A minibinder against a putative pre-16S rRNA nuclease

The starting design was a 63-residue, three-helix minibinder that laid its second and third helices against a putative pre-16S rRNA nuclease from Chloroflexota. All structures and changes in binding described here were computed, and none was confirmed by measurement.

Target sequence: MGRFLSLDVGEKRVGVAICDETQTLARPLFTLKRASKQEDFAKLAAVCREHAIEKVIVGLPKTLRNEEGPQAQRVRRYAVEMQAVLSLPIEFWDERFSSVDAQERLASSNRRPRAKGEIDSAAAAIILQEYLDELTKNQPPTANN

Starting binder sequence: SEPKRFFRRLLEELGKKYSPRMAFILAYLVQYELTAGRLSIEERKEFYDDLKEAFREWREERQ

Predicted structure:
Amino acid sequence: MGRFLSLDVGEKRVGVAICDETQTLARPLFTLKRASKQEDFAKLAAVCREHAIEKVIVGLPKTLRNEEGPQAQRVRRYAVEMQAVLSLPIEFWDERFSSVDAQERLASSNRRPRAKGEIDSAAAAIILQEYLDELTKNQPPTANN
Amino acid sequence: SEPKRFFRRLLEELGKKYSPRMAFILAYLVQYELTAGRLSIEERKEFYDDLKEAFREWREERQ
């Protein structure tokens, strides 16, 4: 099976995570400091080629009312422009902790000084892991045959 | 399970200082650091599942 890449798109940084070839376990990969979109997408395209990525999962923030707000619209625009460069399927994924996440958006200054990049790529890994887990729930049982 | 009990204690301590989302992310990093390069993919997935379950239980207790 091919590998997936996931993105946690922020204003200044993009957290990046990847899964193994069996699509079982997500792990952090790196964090991209945003520069120009052209530079960002070139780096992401190179990563996708290096790891033979077949699909990109993009985390999609929601408001307290579980609706898409201006930040989600910015993420969608970033992803559409990225897709034109990567030529890969892109799928958006809502965070599983949306009610908890809504409270945390009010506390966005909780960044750890020691590990900002580690926080971003871990967040991307969590998004990807939730996506992988949902795929397993939606697949028919393969056989215990 | 031992990993789930470990994560319950960790989340309880982190929750004193951090939001629930941040506590989960930090606990994820701890389990990643403890298991990467040491355990199989399947074993690491089991650890992640234990963290996920510990988090769910921790959140329900705080209702």

On the binder's second helix, Phe24, Ile25, Tyr28 and Leu29 covered a largely nonpolar target surface that included Phe97, Ile119, Ala122 and Ile126, while Arg21 paired with target Asp101 and Glu104. On the third helix, Ile41 and Arg44 rested on the target loop around Leu25, and Lys45 and Lys52 formed salt bridges with target Asp133. Each round modified the best binder so far, the working design.

Round 1 combined p.Pro3Glu and p.Lys45Arg, and the target was predicted to find this binder a much looser partner. Binder position 3, in the first helix, stayed clear of the target. Arg45 kept the salt bridge to target Asp133 but exchanged the lysine's packing against Gln129 for a hydrogen bond to the Thr24 backbone. The broader arginine may have fitted poorly despite conserving the charge, although either substitution could have been responsible.

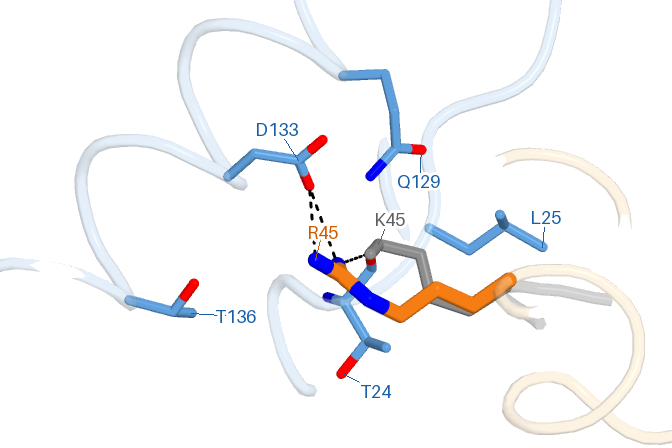
Binder p.Lys45Arg, with the old side chain in gray, the new in orange, and target residues including Thr24, Gln129 and Asp133 in blue. These views use one predicted model apiece and draw its polar contacts as dashes; the discussion ignores those that don't recur across predictions.

With p.Ser19His in round 2, predicted binding was essentially untouched. Serine and histidine both lay against target Glu104 from the loop before the binder's second helix. There was apparently room for a ring but no advantage in it, and the serine stayed.

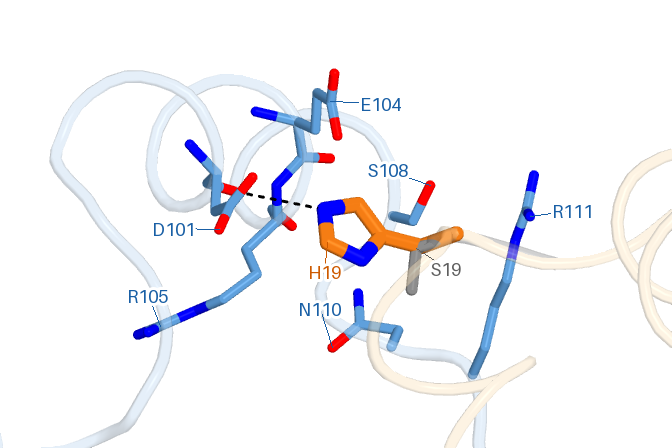
Binder p.Ser19His beside target Asp101, Glu104 and Arg105.

Judged against the working design, p.Lys45Asp in round 3 conferred greatly diminished predicted binding. The lysine had lain along target Gln129 and paired with Asp133, whereas the variant could not be placed reliably on the target. A short acidic side chain would forfeit that salt bridge and probably repel Asp133, which already had binder Asp49 close by.

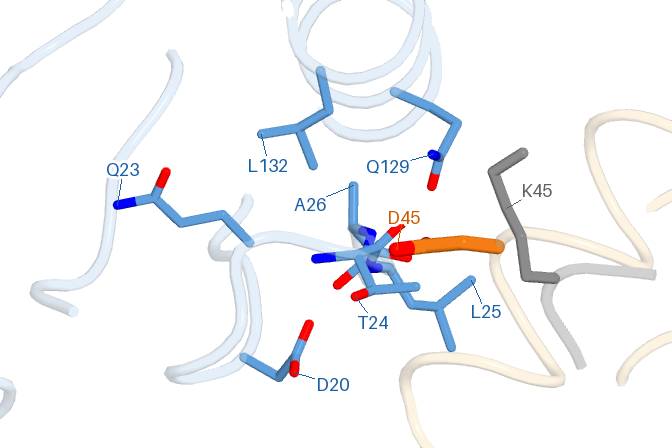
Binder p.Lys45Asp, superimposed on the earlier pose, near target Thr24, Leu25 and Gln129.

In round 4, p.Ser19Lys with p.Phe55Ala seemed to diminish computed affinity sharply. Binder Ser19 had touched target Glu104, and Phe55, on the third helix, had met target Phe97. No dependable arrangement emerged for the variant. Losing the aromatic packing was a plausible cause, but its effect could not be separated from that of the loop substitution.

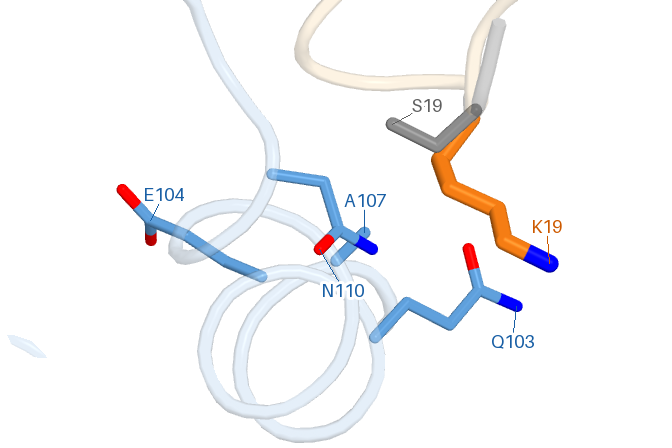
Binder p.Ser19Lys with target Gln103, Glu104, Ala107 and Asn110.

Round 5 introduced p.Leu39Glu, which made the binder a tighter predicted partner and entered the working design. Neither side chain held a contact with the target from this loop between the second and third helices, although binder Lys52 now packed against target Glu130. Glutamate may have suited a solvent-facing loop better than leucine, making the benefit indirect.

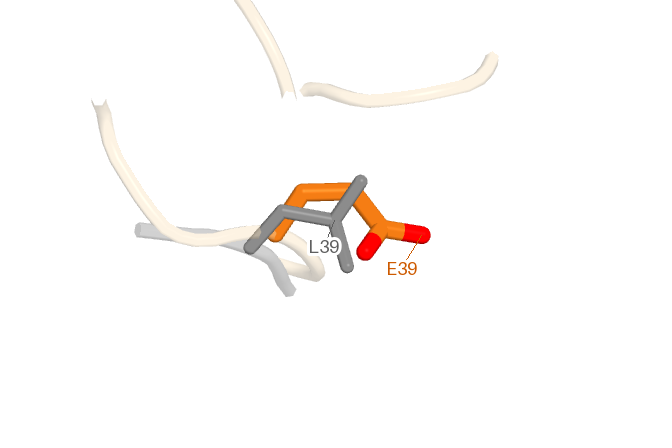
Binder p.Leu39Glu, with no target residue near enough to draw.

When p.Lys17Glu was made in round 6, modelled binding was compromised. The lysine, late in the binder's first helix, had no lasting target contact, and the glutamate only grazed target Ala107. Farther away, binder Ile41 lost its packing against target Leu25. The local contacts offered little explanation.

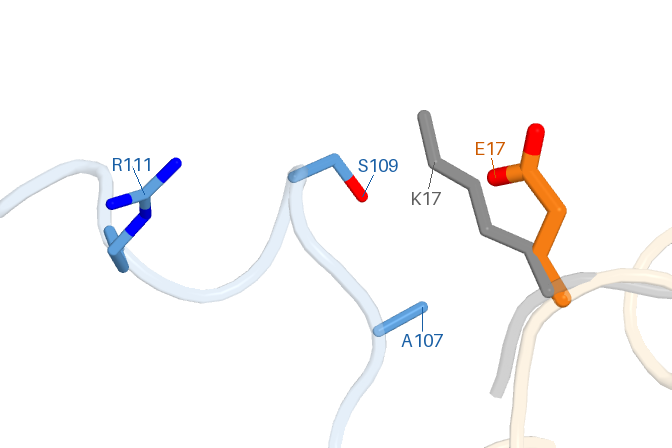
Binder p.Lys17Glu near target Ala107, Ser109 and Arg111.

Relative to the working design, p.Lys17Phe with p.Leu26His in round 7 gave weaker predicted binding. Binder Phe17 brushed target Arg105 and Ser108, and His26, on the second helix, pressed more closely on target Arg114 and Ile119 than the leucine had. Binder Met22 gained packing on target Glu104 and binder Glu33 a salt bridge to target Arg112, but Lys52 no longer lay against target Glu130. The new contacts evidently did not compensate, perhaps because polar histidine was costly to bury beside an isoleucine.

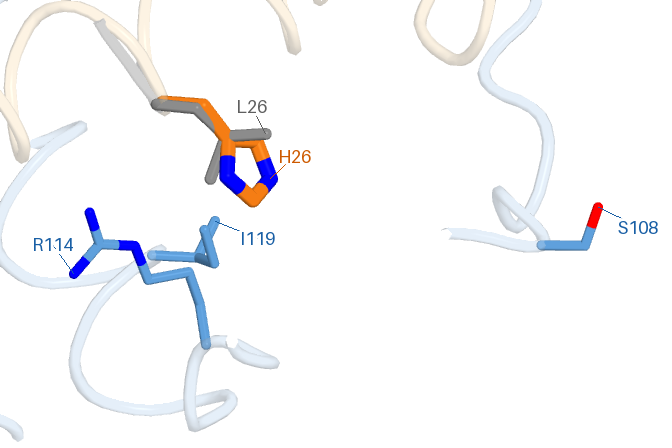
Binder p.Leu26His with target Ser108, Arg114 and Ile119.

In round 8, p.Phe47Met with p.Asp50Val appeared to enhance computed affinity, and both were carried forward. Neither third-helix position engaged the target steadily before or after, though binder Arg21 gained a salt bridge to target Glu95. Altered packing within the binder, or less negative charge near an acidic target surface, might have contributed. Neither substitution was tested alone.

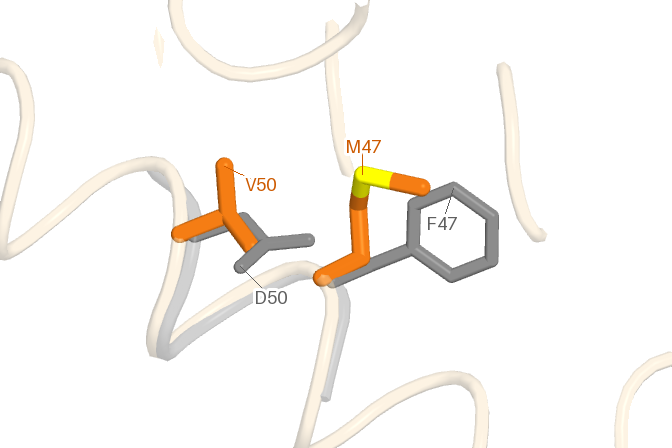
Binder p.Phe47Met and p.Asp50Val, with no target residue within drawing range.

Round 9 paired p.Ser19Arg with p.Tyr48Met, giving the target what was expected to be a far looser partner. Binder Ser19 had by now been hydrogen bonded to target Glu104, whereas arginine merely skimmed Asp101. On the third helix, Met48 preserved the packing against target Gln129 but lacked the tyrosine's hydrogen bond to Glu130. Either lost polar interaction could have mattered.

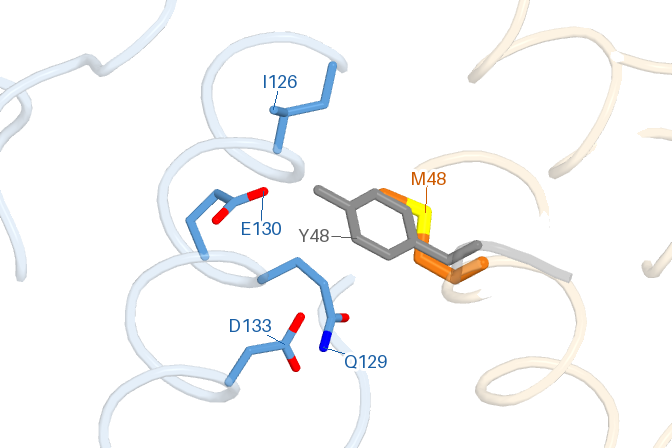
Binder p.Tyr48Met opposite target Ile126, Gln129, Glu130 and Asp133.

With p.Met22His in round 10, binding was predicted to suffer. Near the start of the binder's second helix, methionine had nestled against target Ile119, which histidine hardly reached. A flexible nonpolar chain probably matched that aliphatic surface better than a rigid polar ring.

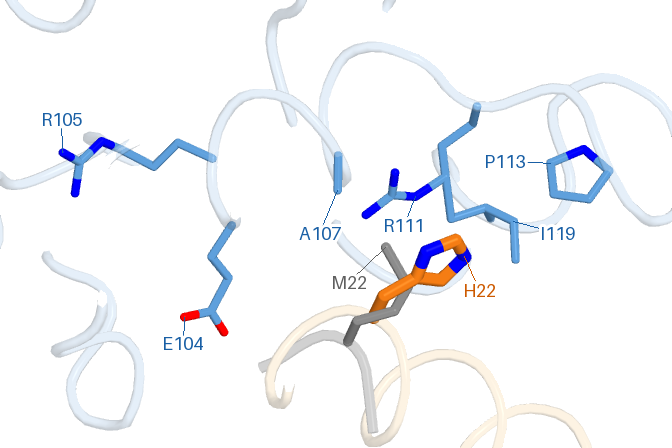
Binder p.Met22His among target residues including Glu104, Pro113 and Ile119.

Compared with the working design, p.Leu29Ile with p.Lys45Asn in round 11 conferred much poorer modelled binding. Binder Leu29 had sat against target Glu118 and Ala122, and Lys45 against Gln129 and Asp133, but the variant's placement was uncertain. Asparagine could not supply the salt bridge, consistent with round 3, and beta-branched isoleucine may also have sat less comfortably in the second helix.

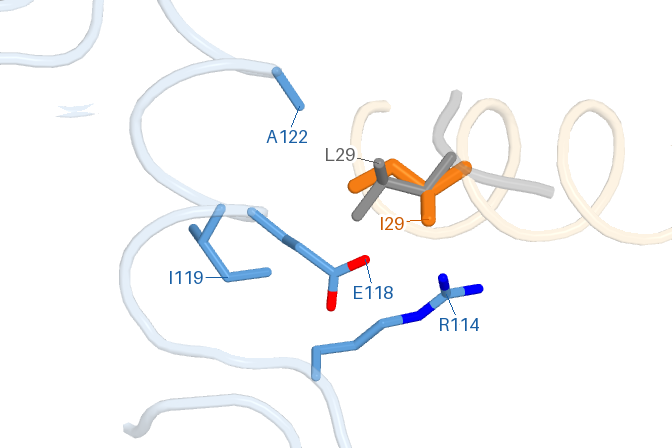
Binder p.Leu29Ile, overlaid on the earlier pose, with target Glu118, Ile119 and Ala122.

In round 12, p.Arg44Gln seemed to leave predicted affinity intact and was not adopted. Both side chains leaned on target Leu25 from the binder's third helix, suggesting that this contact used the aliphatic stem and had little need of the charge.

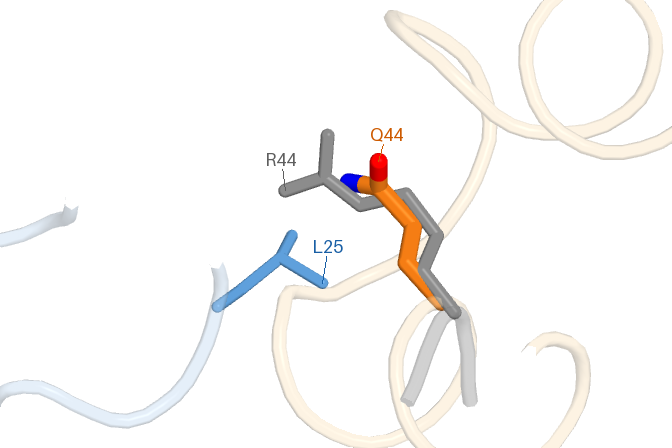
Binder p.Arg44Gln beside target Leu25.

Round 13 brought p.Lys17Met and p.Ile41Arg, and the binder was computed to be a looser partner. Binder position 17 lost a glancing contact with target Asn110. Ile41 had covered target Asp20, Thr24 and Leu25; arginine gave up Thr24 while adding a salt bridge to Asp20, and binder Lys45 gained packing on Leu25. The compact fit of isoleucine may have been worth more than the ion pair, although the methionine could have shared the blame.

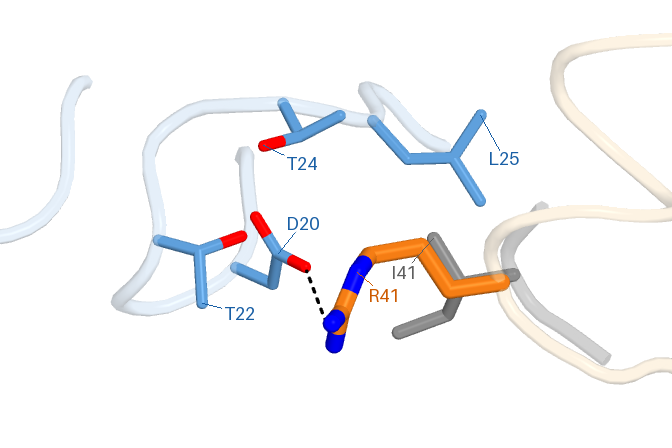
Binder p.Ile41Arg with target Asp20, Thr22, Thr24 and Leu25.

When p.Arg21Phe and p.Lys45Glu were made in round 14, predicted binding was severely compromised. In the working design, binder Arg21 had formed salt bridges with target Asp8, Glu95 and Glu104, and Lys45 with Asp133. The variant had no trustworthy binding mode, plausibly because one acidic patch lost its countercharge while the other faced a like charge.

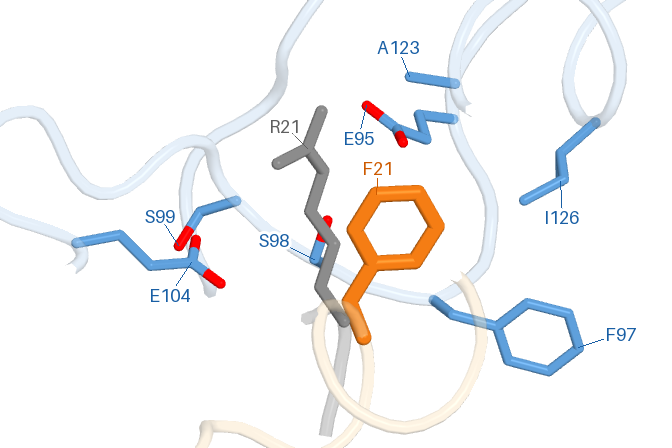
Binder p.Arg21Phe, superimposed on the earlier pose, near target Glu95, Phe97 and Glu104.

Against the working design, p.Glu13Leu in round 15 conferred diminished computed binding. This first-helix position of the binder made no persistent target contact with either side chain, so the contacts did not explain the loss.

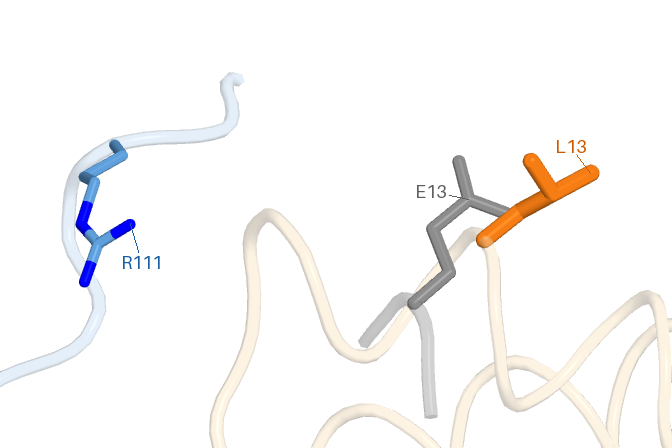
Binder p.Glu13Leu with target Arg111.

In round 16, p.Lys17Glu with p.Leu34Ala seemed to enhance predicted affinity, and both joined the working design. Where binder Lys17 had grazed target Asn110, Glu17 made a backbone hydrogen bond with Arg105. Position 34, on the binder's second helix, remained out of steady contact. Since p.Lys17Glu alone had been unfavorable in round 6, the gain may have depended on the alanine or on the substitutions adopted in round 8.

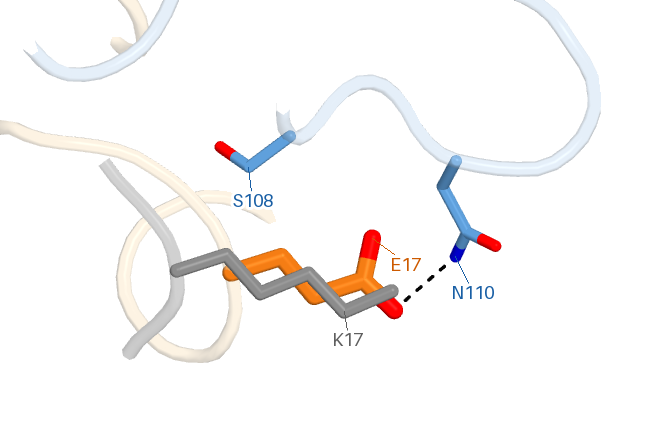
Binder p.Lys17Glu near target Ser108 and Asn110.

Round 17 combined p.Ser19Ile and p.Ile41Arg, and the target was predicted to hold this variant far more loosely. Binder Ser19 had lightly touched target Asp101 and Arg105, and Ile41 had covered Asp20, Thr24 and Leu25. The new complex was too uncertain for contacts to be read. Arginine at position 41 again accompanied a loss, but a nonpolar, branched residue in the loop could also have contributed.

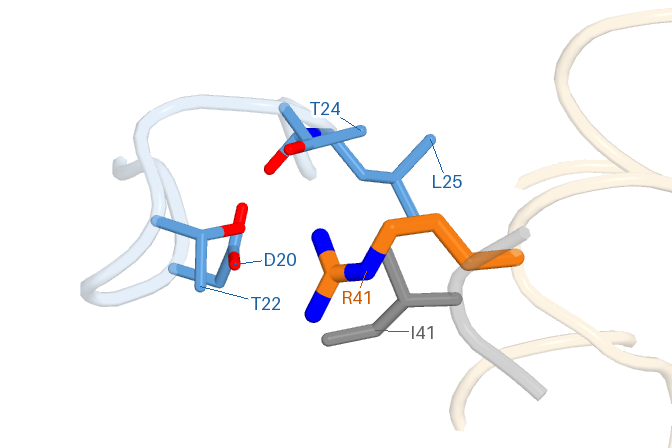
Binder p.Ile41Arg, overlaid on the earlier pose, with target Asp20, Thr24 and Leu25.

With p.Glu17Asp and p.Ile41Pro in round 18, modelled binding was badly impaired. Binder Asp17 lost the hydrogen bond to target Arg105, Pro41 retained only a faint contact with target Leu25, and binder Leu29 came away from target Glu118. Proline probably lacked the reach to cover the target loop and may have altered the start of the third helix, though its share of the loss was not isolated.

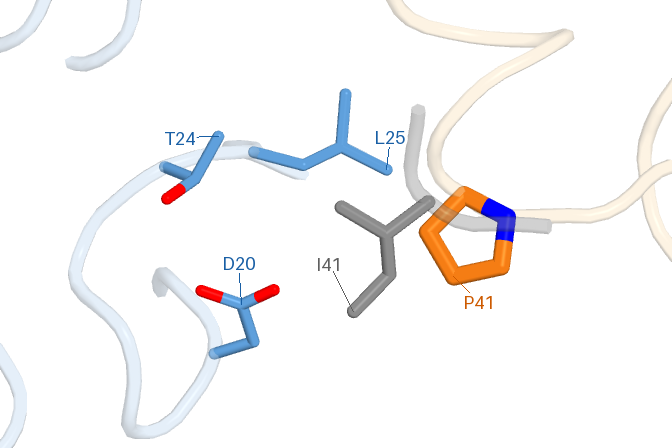
Binder p.Ile41Pro beside target Asp20, Thr24 and Leu25.

The best design overall was that of round 16, carrying p.Lys17Glu, p.Leu34Ala, p.Leu39Glu, p.Phe47Met and p.Asp50Val. It was predicted to bind far better than the starting design, and its interface was modelled with confidence.

Final binder sequence: SEPKRFFRRLLEELGKEYSPRMAFILAYLVQYEATAGRESIEERKEMYDVLKEAFREWREERQ

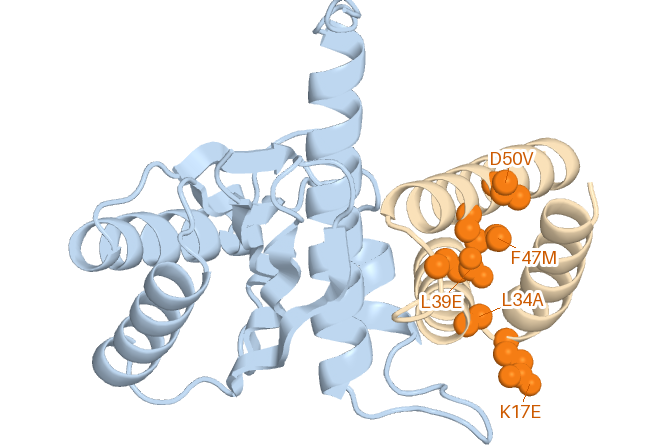
The final complex, with the target in pale blue, the binder in pale orange, and side chains that differ from the start as orange spheres.

For this target, the predictions favored a nonpolar center flanked by positive charges. Binder Met22, Phe24, Ile25, Tyr28 and Leu29 covered the target helix bearing Ile119, Ala122 and Ile126, with binder Tyr32 on target Pro28 and binder Phe55 on target Phe97. Of these, only position 22 was tested alone, and it preferred methionine to histidine. On the flanks, binder Arg21 met target Glu95, while Lys45, Tyr48 and Lys52 supplied packing, salt bridges and a hydrogen bond to target Gln129, Glu130 and Asp133. A compact hydrophobic residue seemed to suit binder position 41, whereas position 44 accepted either arginine or glutamine.

The predictions argued most clearly against replacing binder Lys45, especially with an acid: every variant lacking it fared far worse, although only aspartate was tried alone. Paired substitutions also cautioned against losing the charge of Arg21, the aromatic side chains of Tyr48 and Phe55, or the packing of Ile41, and an added salt bridge did not ensure a gain. The favored designs kept these interface residues and changed positions at or beyond the edge of the contact surface.